Single and paired edits to an antibody Fv modelled against a Replication factor A C-terminal domain-containing protein

The starting design was an antibody Fv that sat mainly with its heavy CDR-H2 loop against strands of the target, a Replication factor A C-terminal domain-containing protein from Neocallimastigaceae. All structures here were predicted, and every binding outcome was computed from their interfaces, not measured.

Target: MPITKIRNILSSKQIPNKYRCRVKVVDYMPRKFENFTRPYCTICKKTFDKVKDHEPVCVRCEASGNKIKYAFLFSLLVEDDGKHFLPIIIFEIGKLWKFGTKHYYIDKEKVIGGSKTTLCGNYFDVCIERYKTKQGIRQKVFDTRLI

Starting design: VH: QVQLVQSGAEVKKPGSSVKVSCKASGYTIKYYSMHWVRQAPGQGLEWIGYIFLVFPATEYNQKFKDKATITADESTNTAYMELSSLRSEDTAVYYCARLNMNEGYWGQGTLVTVSS VL: DIQMTQSPSTLSASVGDRVTITCSASSSDVAIHWYQQKPGKAPKLLIYTNSNLASGVPARFSGSGSGTEFTLTISSLQPDDFATYYCHQVTEAPPTFGQGTKVEVK

Predicted complex (target, then binder):
């Protein structure tokens, strides 16, 4: 899959579509890394808000214990040329609270501890799907290997 | 070069509202968080909230969530902060700022004076 | 919320003095900025991300520290440096400020 520049992704009217990009991370959301994960109910197939210091219980069906997993759900702002930017969503179910995993190469210490040796300073390839929702056009990561 | 230019000083009566503008030049506001910070006379800096259009996201200091409303218009490259139900203790200089991990650009400030 | 505590609140110094201002965070592993503010002016960025000198800022300003303890140093105070200084944590929302340190003429 050839590399597509962000400017060409933004100007394309082909939605939905898939792209390979070579980018670097310039920002992220949410601002607290502990909020990169949310509880996920395997019965309802939806995330829900966690209650601090409580075991998660699904707000819809009251499932608990082994019916609840954690999902990564966060966004990165990426660029390829310093002038064009793209928000990308990372959603991955079934992972415990693991930050800096080999799947995403996101290291809490390197993002917030002042290190610039990995995601925040280096270009990498990412595959994204660009799609339309009621709230607008979105991009999500698929094939989660970062190169 | 990055420049943030705010609207002029306002004198308001208690109970009214005010909307402060912040026009950005030298960059596109969609891709950077825009923060609002206040400074009451003789006091320190106090963060109010931000807007980050690209995600989109807003977040407020809990103290100001019922006081301030932050918006922005990408087509005019301008951010806004509206303060409602003004009281005399809302008298302050209000700054817009582009703040992130490696920079901080500030507007010139807007004095809002609330008096009867 | 991460609270930022500056010390001292006020510092009297003479031109040529080495000035040290400290900032303590209530949580570890924060990144901070240092600002200079003069009366009637917006804050001016001096140091970003703990130790990086901002563009156009004189080399006599330096920042150091990590974890919870941070220091702004002015190696030889100049007349232009009498001002109020703020630390500001930029790692987590809300991005909180220290209370300020006024550097004034001795």
């Amino acid at each position: 899959m050839p590399i597509t520049k962000i400017r060409n992704i933004l100007s394309s009217k082909q939605i939905p579509n898939k792209y390979r990009c070579r980018v670097k991370v310039v920002d992220y959301m949410p601002r607290k890394f502990e909020n990169f994960t949310r509880p996920y109910c395997t019965i309802c197939k939806k995330t829900f808000d966690k209650v601090k210091d409580h075991e998660p219980v699904c707000v819809r069906c009251e499932a608990s214990g082994n019916k609840i997993k954690y999902a990564f759900l966060f966004s990165l702002l990426v660029e390829d040329d310093g002038k064009h930017f793209l928000p990308i969503i990372i959603f991955e179910i079934g992972k415990l609270w693991k930050f800096g995993t080999k799947h995403y190469y996101i290291d809490k210490e390197k993002v917030i501890g002042g290190s610039k040796t990995t995601l925040c300073g280096n270009y990498f390839d990412v595959c994204i799907e660009r799609y339309k929702t009621k709230q607008g056009i979105r991009q999500k990561v698929f094939d989660t290997r970062l190169i | 070069q990055v420049q943030l230019v705010q609207s002029g000083a306002e004198v308001k009566k208690p109970g009214s509202s005010v909307k402060v503008s912040c026009k950005a030049s030298g960059y596109t506001i969609k891709y950077y968080s825009m923060h609002w910070v206040r400074q009451a006379p003789g006091q320190g800096l106090e963060w109010i909230g931000y807007i980050f259009l690209v995600f989109p996201a807003t977040e407020y200091n809990q103290k100001f969530k019922d006081k301030a409303t932050i918006t922005a218009d990408e087509s005019t490259n301008t951010a806004y902060m509206e303060l409602s139900s003004l009281r005399s203790e809302d008298t302050a200089v209000y700054y817009c700022a582009r703040l992130n991990m490696n920079e901080g650009y500030w507007g010139q400030g807007t004095l809002v004076t609330v008096s009867s | 919320d991460i609270q930022m505590t500056q010390s001292p609140s006020t510092l009297s110094a003479s031109v040529g003095d080495r000035v040290t201002i400290t900032c303590s965070a209530s949580s570890s592993d924060v990144a901070i900025h240092w600002y200079q503010q003069k009366p009637g002016k917006a804050p001016k960025l001096l140091i970003y991300t703990n130790s990086n000198l901002a563009s156009g800022v004189p080399a006599r300003f330096s920042g150091s520290g990590s974890g919870t303890e941070f220091t702004l140093t002015i190696s030889s105070l100049q007349p232009d440096d009498f001002a109020t200084y703020y630390c500001h944590q930029v790692t987590e929302a809300p991005p909180t400020f220290g209370q300020g340190t006024k550097v004034e003429v001795k």

Numbering is sequential along each chain, and binder residues are labelled heavy or light. In CDR-H2, heavy F52 lay against target D27, M29 and L77, and heavy F55 against Y28, M29, S75, L76 and L77. Heavy Y50 and A57 flanked target M29, while heavy V54 met target L77 and P87. Heavy Y31 in CDR-H1 rested on target F85, and light T91 and A93 in CDR-L3 touched target I112 and R31, respectively. Each step edited the best design so far, called the parent sequence.

Step 1 changed F to N at heavy position 52 and F to M at heavy position 55, and ranked far lower than the parent sequence. Both rings had covered target M29 and L77, and without them the Fv could not be placed reliably. A small polar amide and a flexible chain probably covered this nonpolar patch poorly, although their effects could not be separated.

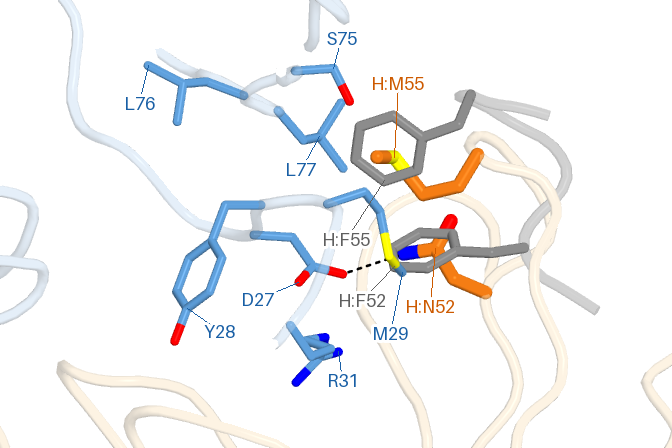
Heavy F52N and F55M near target D27, M29 and L77, with old side chains in gray, new ones in orange and target residues in blue. The close-ups each come from a single predicted structure, whose polar contacts are dashed; the text counts only contacts that most of the models share.

Step 2 combined F to M at heavy position 55 with D to V at light position 29, in CDR-L1. The predicted loss was large, and no dependable pose emerged. Light D29 had made no consistent target contact, so suspicion fell on the missing heavy F55 ring, without proof.

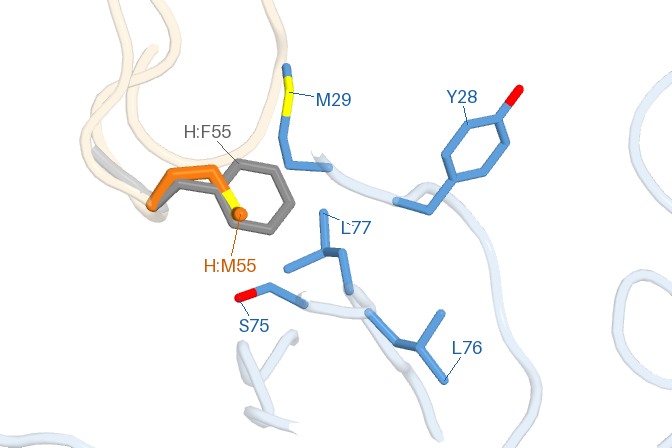
Heavy F55M, laid onto the earlier pose, with target Y28, M29, S75, L76 and L77.

In step 3, Y to L at heavy position 31 and F to L at heavy position 52 gave a much poorer predicted binder. The old rings had met target F85 and the D27, M29 and L77 patch, whereas the variant's placement was uncertain. Leucine is also hydrophobic, which suggested that ring size or flatness mattered at one or both positions.

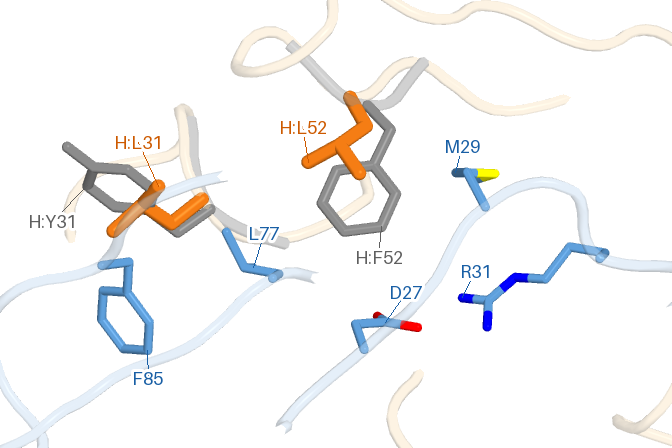
Heavy Y31L and F52L, laid onto the earlier pose, with target D27, M29, L77 and F85.

Step 4 made a single edit, F to V at heavy position 55, which underperformed in silico. The pose shifted, and valine met target P30, L73 and F74 instead of the ring's former partners. Heavy F52 lost target D27 and L77. Heavy Y31 left target F85 for P87 and a hydrogen bond to the I137 backbone, while heavy Y32 reached target L77. The larger ring apparently helped hold the Fv in register.

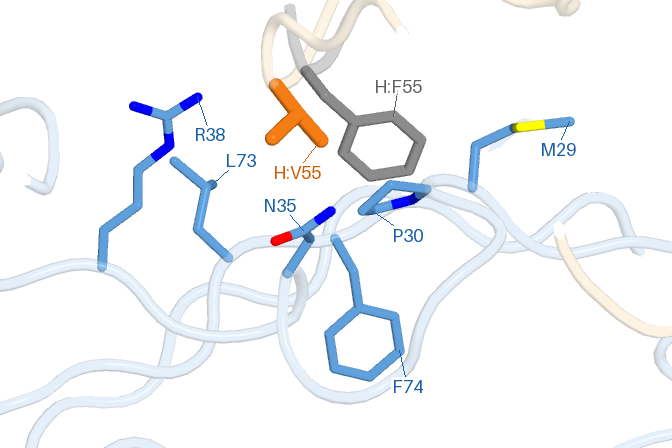
Heavy F55V near target P30, L73 and F74, with the old binder laid onto the new pose.

Step 5 paired Y to S at heavy position 31 with T to E at light position 91, and ranked far lower. The prediction offered no trustworthy arrangement. Removing the ring from target F85 and putting a charge beside nonpolar target I112 were both plausible causes.

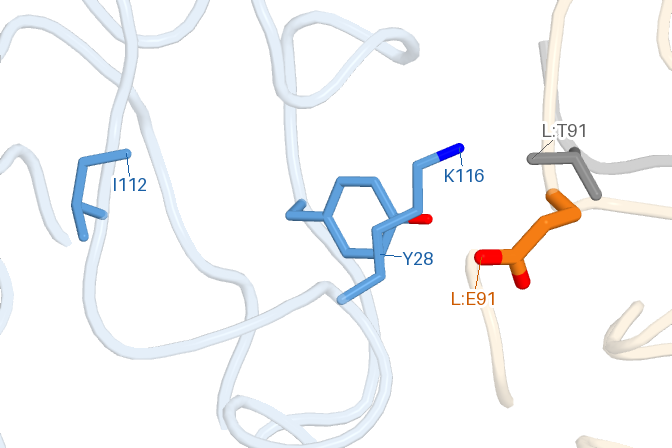
Light T91E with target Y28, I112 and K116.

Step 6, T to S at light position 91, left the ranking essentially unchanged and was not retained. Threonine had touched target I112, whereas serine, a methyl group smaller, formed a backbone hydrogen bond with target Y28. The two interactions may have roughly balanced.

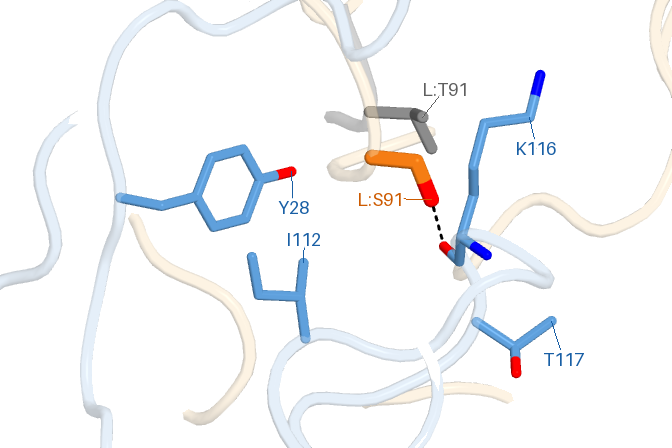
Light T91S with target Y28, I112, K116 and T117.

Step 7 introduced F to M at heavy position 55 and T to G at light position 91, for a large predicted loss. The edits removed side chains that had met the target M29 patch and I112, and the binding mode became uncertain. Methionine at heavy 55 had now accompanied this result with different partner edits, implicating it, though it was never tried alone.

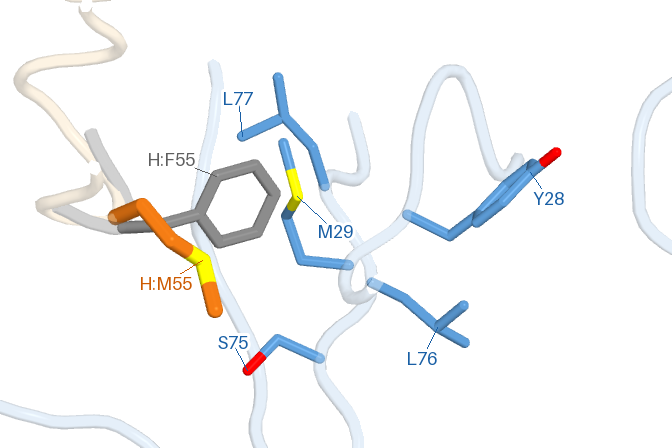
Heavy F55M, laid onto the earlier pose, beside target Y28, M29, S75, L76 and L77.

In step 8, M to L at heavy position 101, in CDR-H3, outperformed the starting design in silico and gave the new parent sequence. Methionine had made no stable contact. Leucine only grazed target Y28, which heavy F55 no longer touched. These contacts did not explain the improvement, though a less flexible side chain may have steadied the loop.

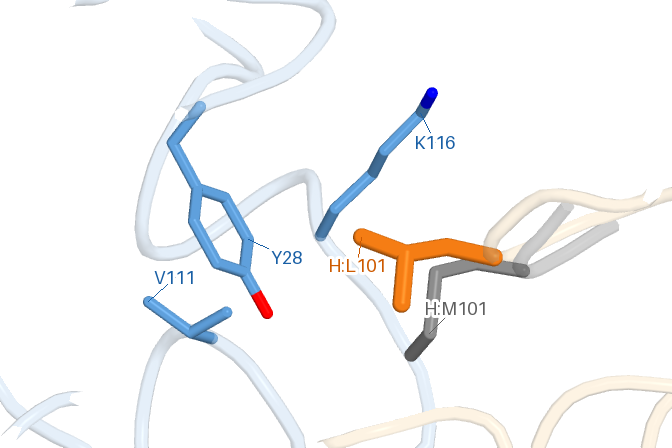
Heavy M101L with target Y28, V111 and K116.

Step 9 changed D to V at light position 29 alone, and the variant ranked lower. In this parent sequence, the aspartate lay against target K108 on a helix. Valine kept no lasting contact, although neighboring light V30 picked up target K108, E109 and I112. An acidic group probably suited the nearby lysine better.

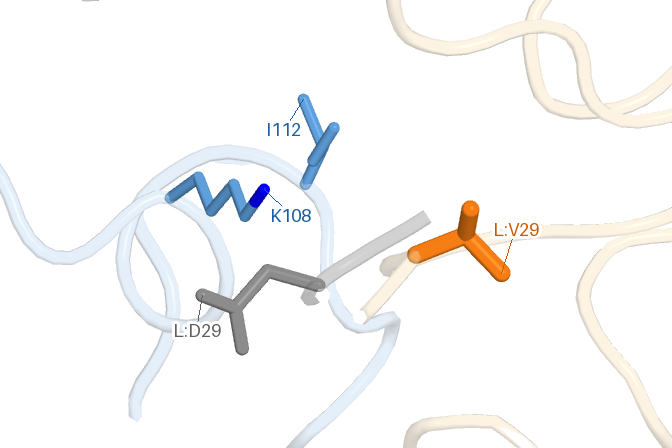
Light D29V with target K108 and I112.

Step 10 combined N to Y at heavy position 102 with T to S at light position 91, yielding a predicted gain that was carried forward. The asparagine had not engaged the target consistently. Tyrosine lay against target V26, C120 and G121 and hydrogen-bonded to the backbones of V25 and G121. Serine kept the backbone bond to target Y28 that threonine made in this parent sequence, but lost F33 and I112. Heavy L101 also reached target C120, and light D1, in the framework, formed a salt bridge with target K32. Tyrosine was the likelier contributor, given the neutral step 6, but it was not isolated.

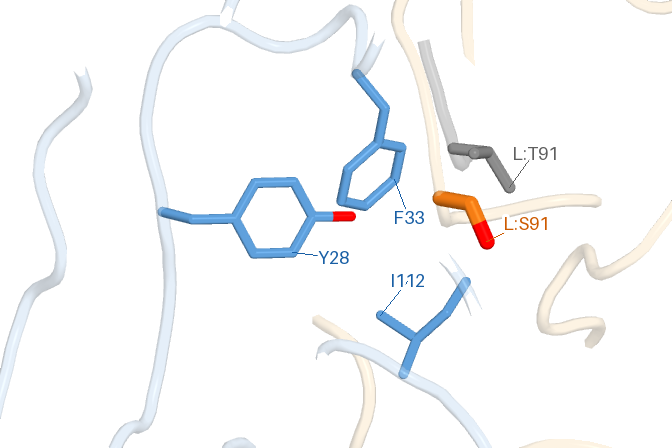
Light T91S with target Y28, F33 and I112.

In step 11, E to D at light position 92 underperformed heavily in silico. Glutamate had lain along target K32 and F33 and hydrogen-bonded to the F33 backbone. Aspartate retained only the K32 contact. Light S91 gained target I112, but heavy Y50 and F52 both lost target M29. Since the charge was conserved, the extra methylene of glutamate appeared to provide necessary reach.

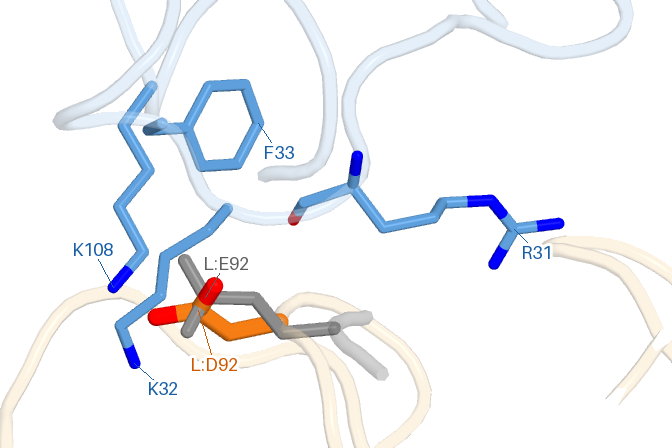
Light E92D with target R31, K32, F33 and K108.

Step 12 made the edits Y to F at heavy position 31 and E to D at light position 92, and ranked far below the parent sequence. The heavy ring stayed on target F85. Aspartate exchanged target K32 and F33 for a salt bridge with K108, and light S28 lost its backbone hydrogen bond to that lysine. New contacts of heavy Y102 with target K24 and light S91 with target I112 evidently did not compensate. Aspartate was the probable cause, having produced a large loss alone.

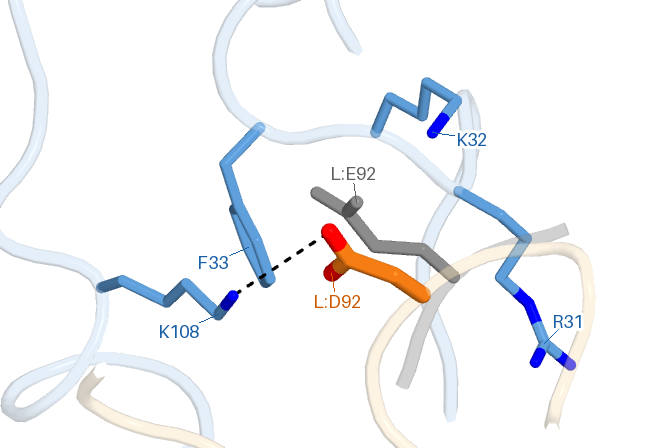
Light E92D among target R31, K32, F33 and K108.

Step 13, Y to F at heavy position 102 with S to L at light position 91, produced a poorer predicted binder. Lacking the hydroxyl, phenylalanine made no hydrogen bonds to target V25 or G121 and touched only C120. Leucine preserved the backbone bond to target Y28 and added F33 and K108. Meanwhile heavy F52 and A57 lost target M29, and the light D1 salt bridge disappeared. Either the missing hydroxyl or the added bulk could have been responsible.

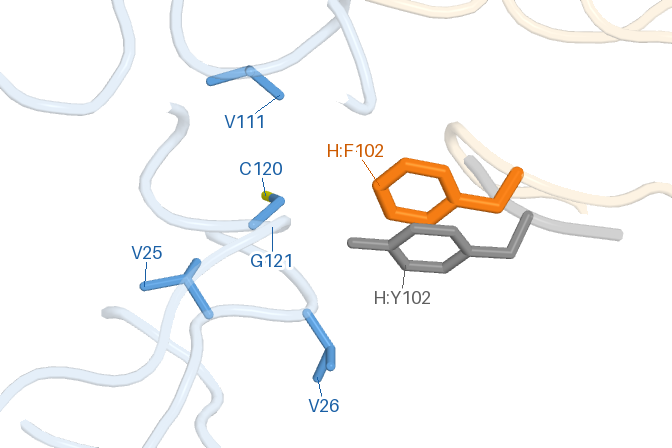
Heavy Y102F with target V25, V26, V111, C120 and G121.

In step 14, Y to F at heavy position 31 and S to T at light position 91 ranked higher, and both were kept. Phenylalanine remained on target F85, suggesting that the hydroxyl was dispensable there. Threonine held the backbone bond to target Y28 and recovered F33 and I112, plausibly through its methyl group. Heavy Y102 gave up its bond to target V25 and its packing against G121. Neither edit could be credited individually.

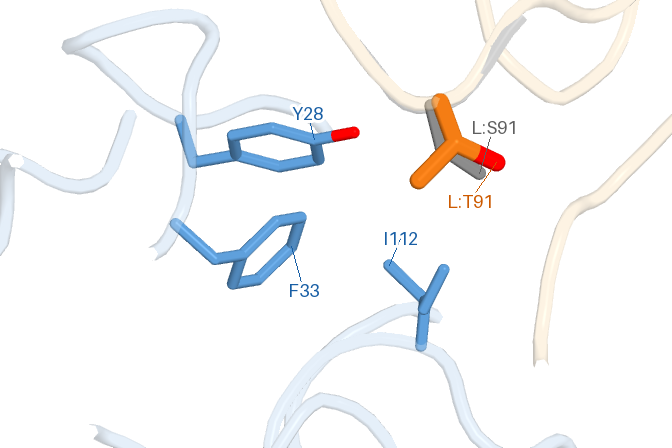
Light S91T with target Y28, F33 and I112.

The step 14 variant was the best overall, and a far better predicted binder than the starting design, with a confidently modelled interface. Its net edits were all in the heavy chain: Y to F at position 31, M to L at position 101 and N to Y at position 102.

Final design: VH: QVQLVQSGAEVKKPGSSVKVSCKASGYTIKFYSMHWVRQAPGQGLEWIGYIFLVFPATEYNQKFKDKATITADESTNTAYMELSSLRSEDTAVYYCARLNLYEGYWGQGTLVTVSS VL: DIQMTQSPSTLSASVGDRVTITCSASSSDVAIHWYQQKPGKAPKLLIYTNSNLASGVPARFSGSGSGTEFTLTISSLQPDDFATYYCHQVTEAPPTFGQGTKVEVK

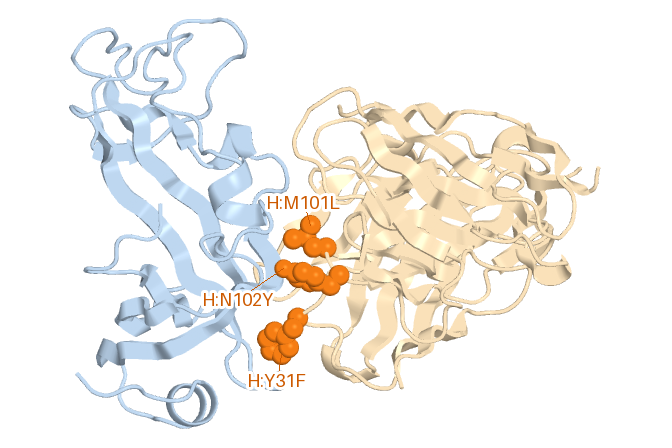
The whole final complex, with the target in pale blue, the binder in pale orange and side chains that differ from the start as orange spheres.

The predictions favored aromatic rings at heavy 52 and 55 over the target strands around M29 and L77, with the most direct evidence at 55, and a ring at heavy 31 against target F85. In CDR-H3 they favored leucine at heavy 101, near target I112 and C120, and tyrosine at heavy 102, which could both cover target V26 and bond to the G121 backbone. In the light chain they favored aspartate at 29 beside target K108, a small threonine or serine at 91, and glutamate at 92 to reach the target F33 backbone. Edits to avoid were shortening light E92, making light 29 hydrophobic and shrinking heavy F55. Replacing the other rings with nonaromatic residues, removing the heavy Y102 hydroxyl, or placing glycine, glutamate or leucine at light 91 also looked unfavorable, though only within paired edits.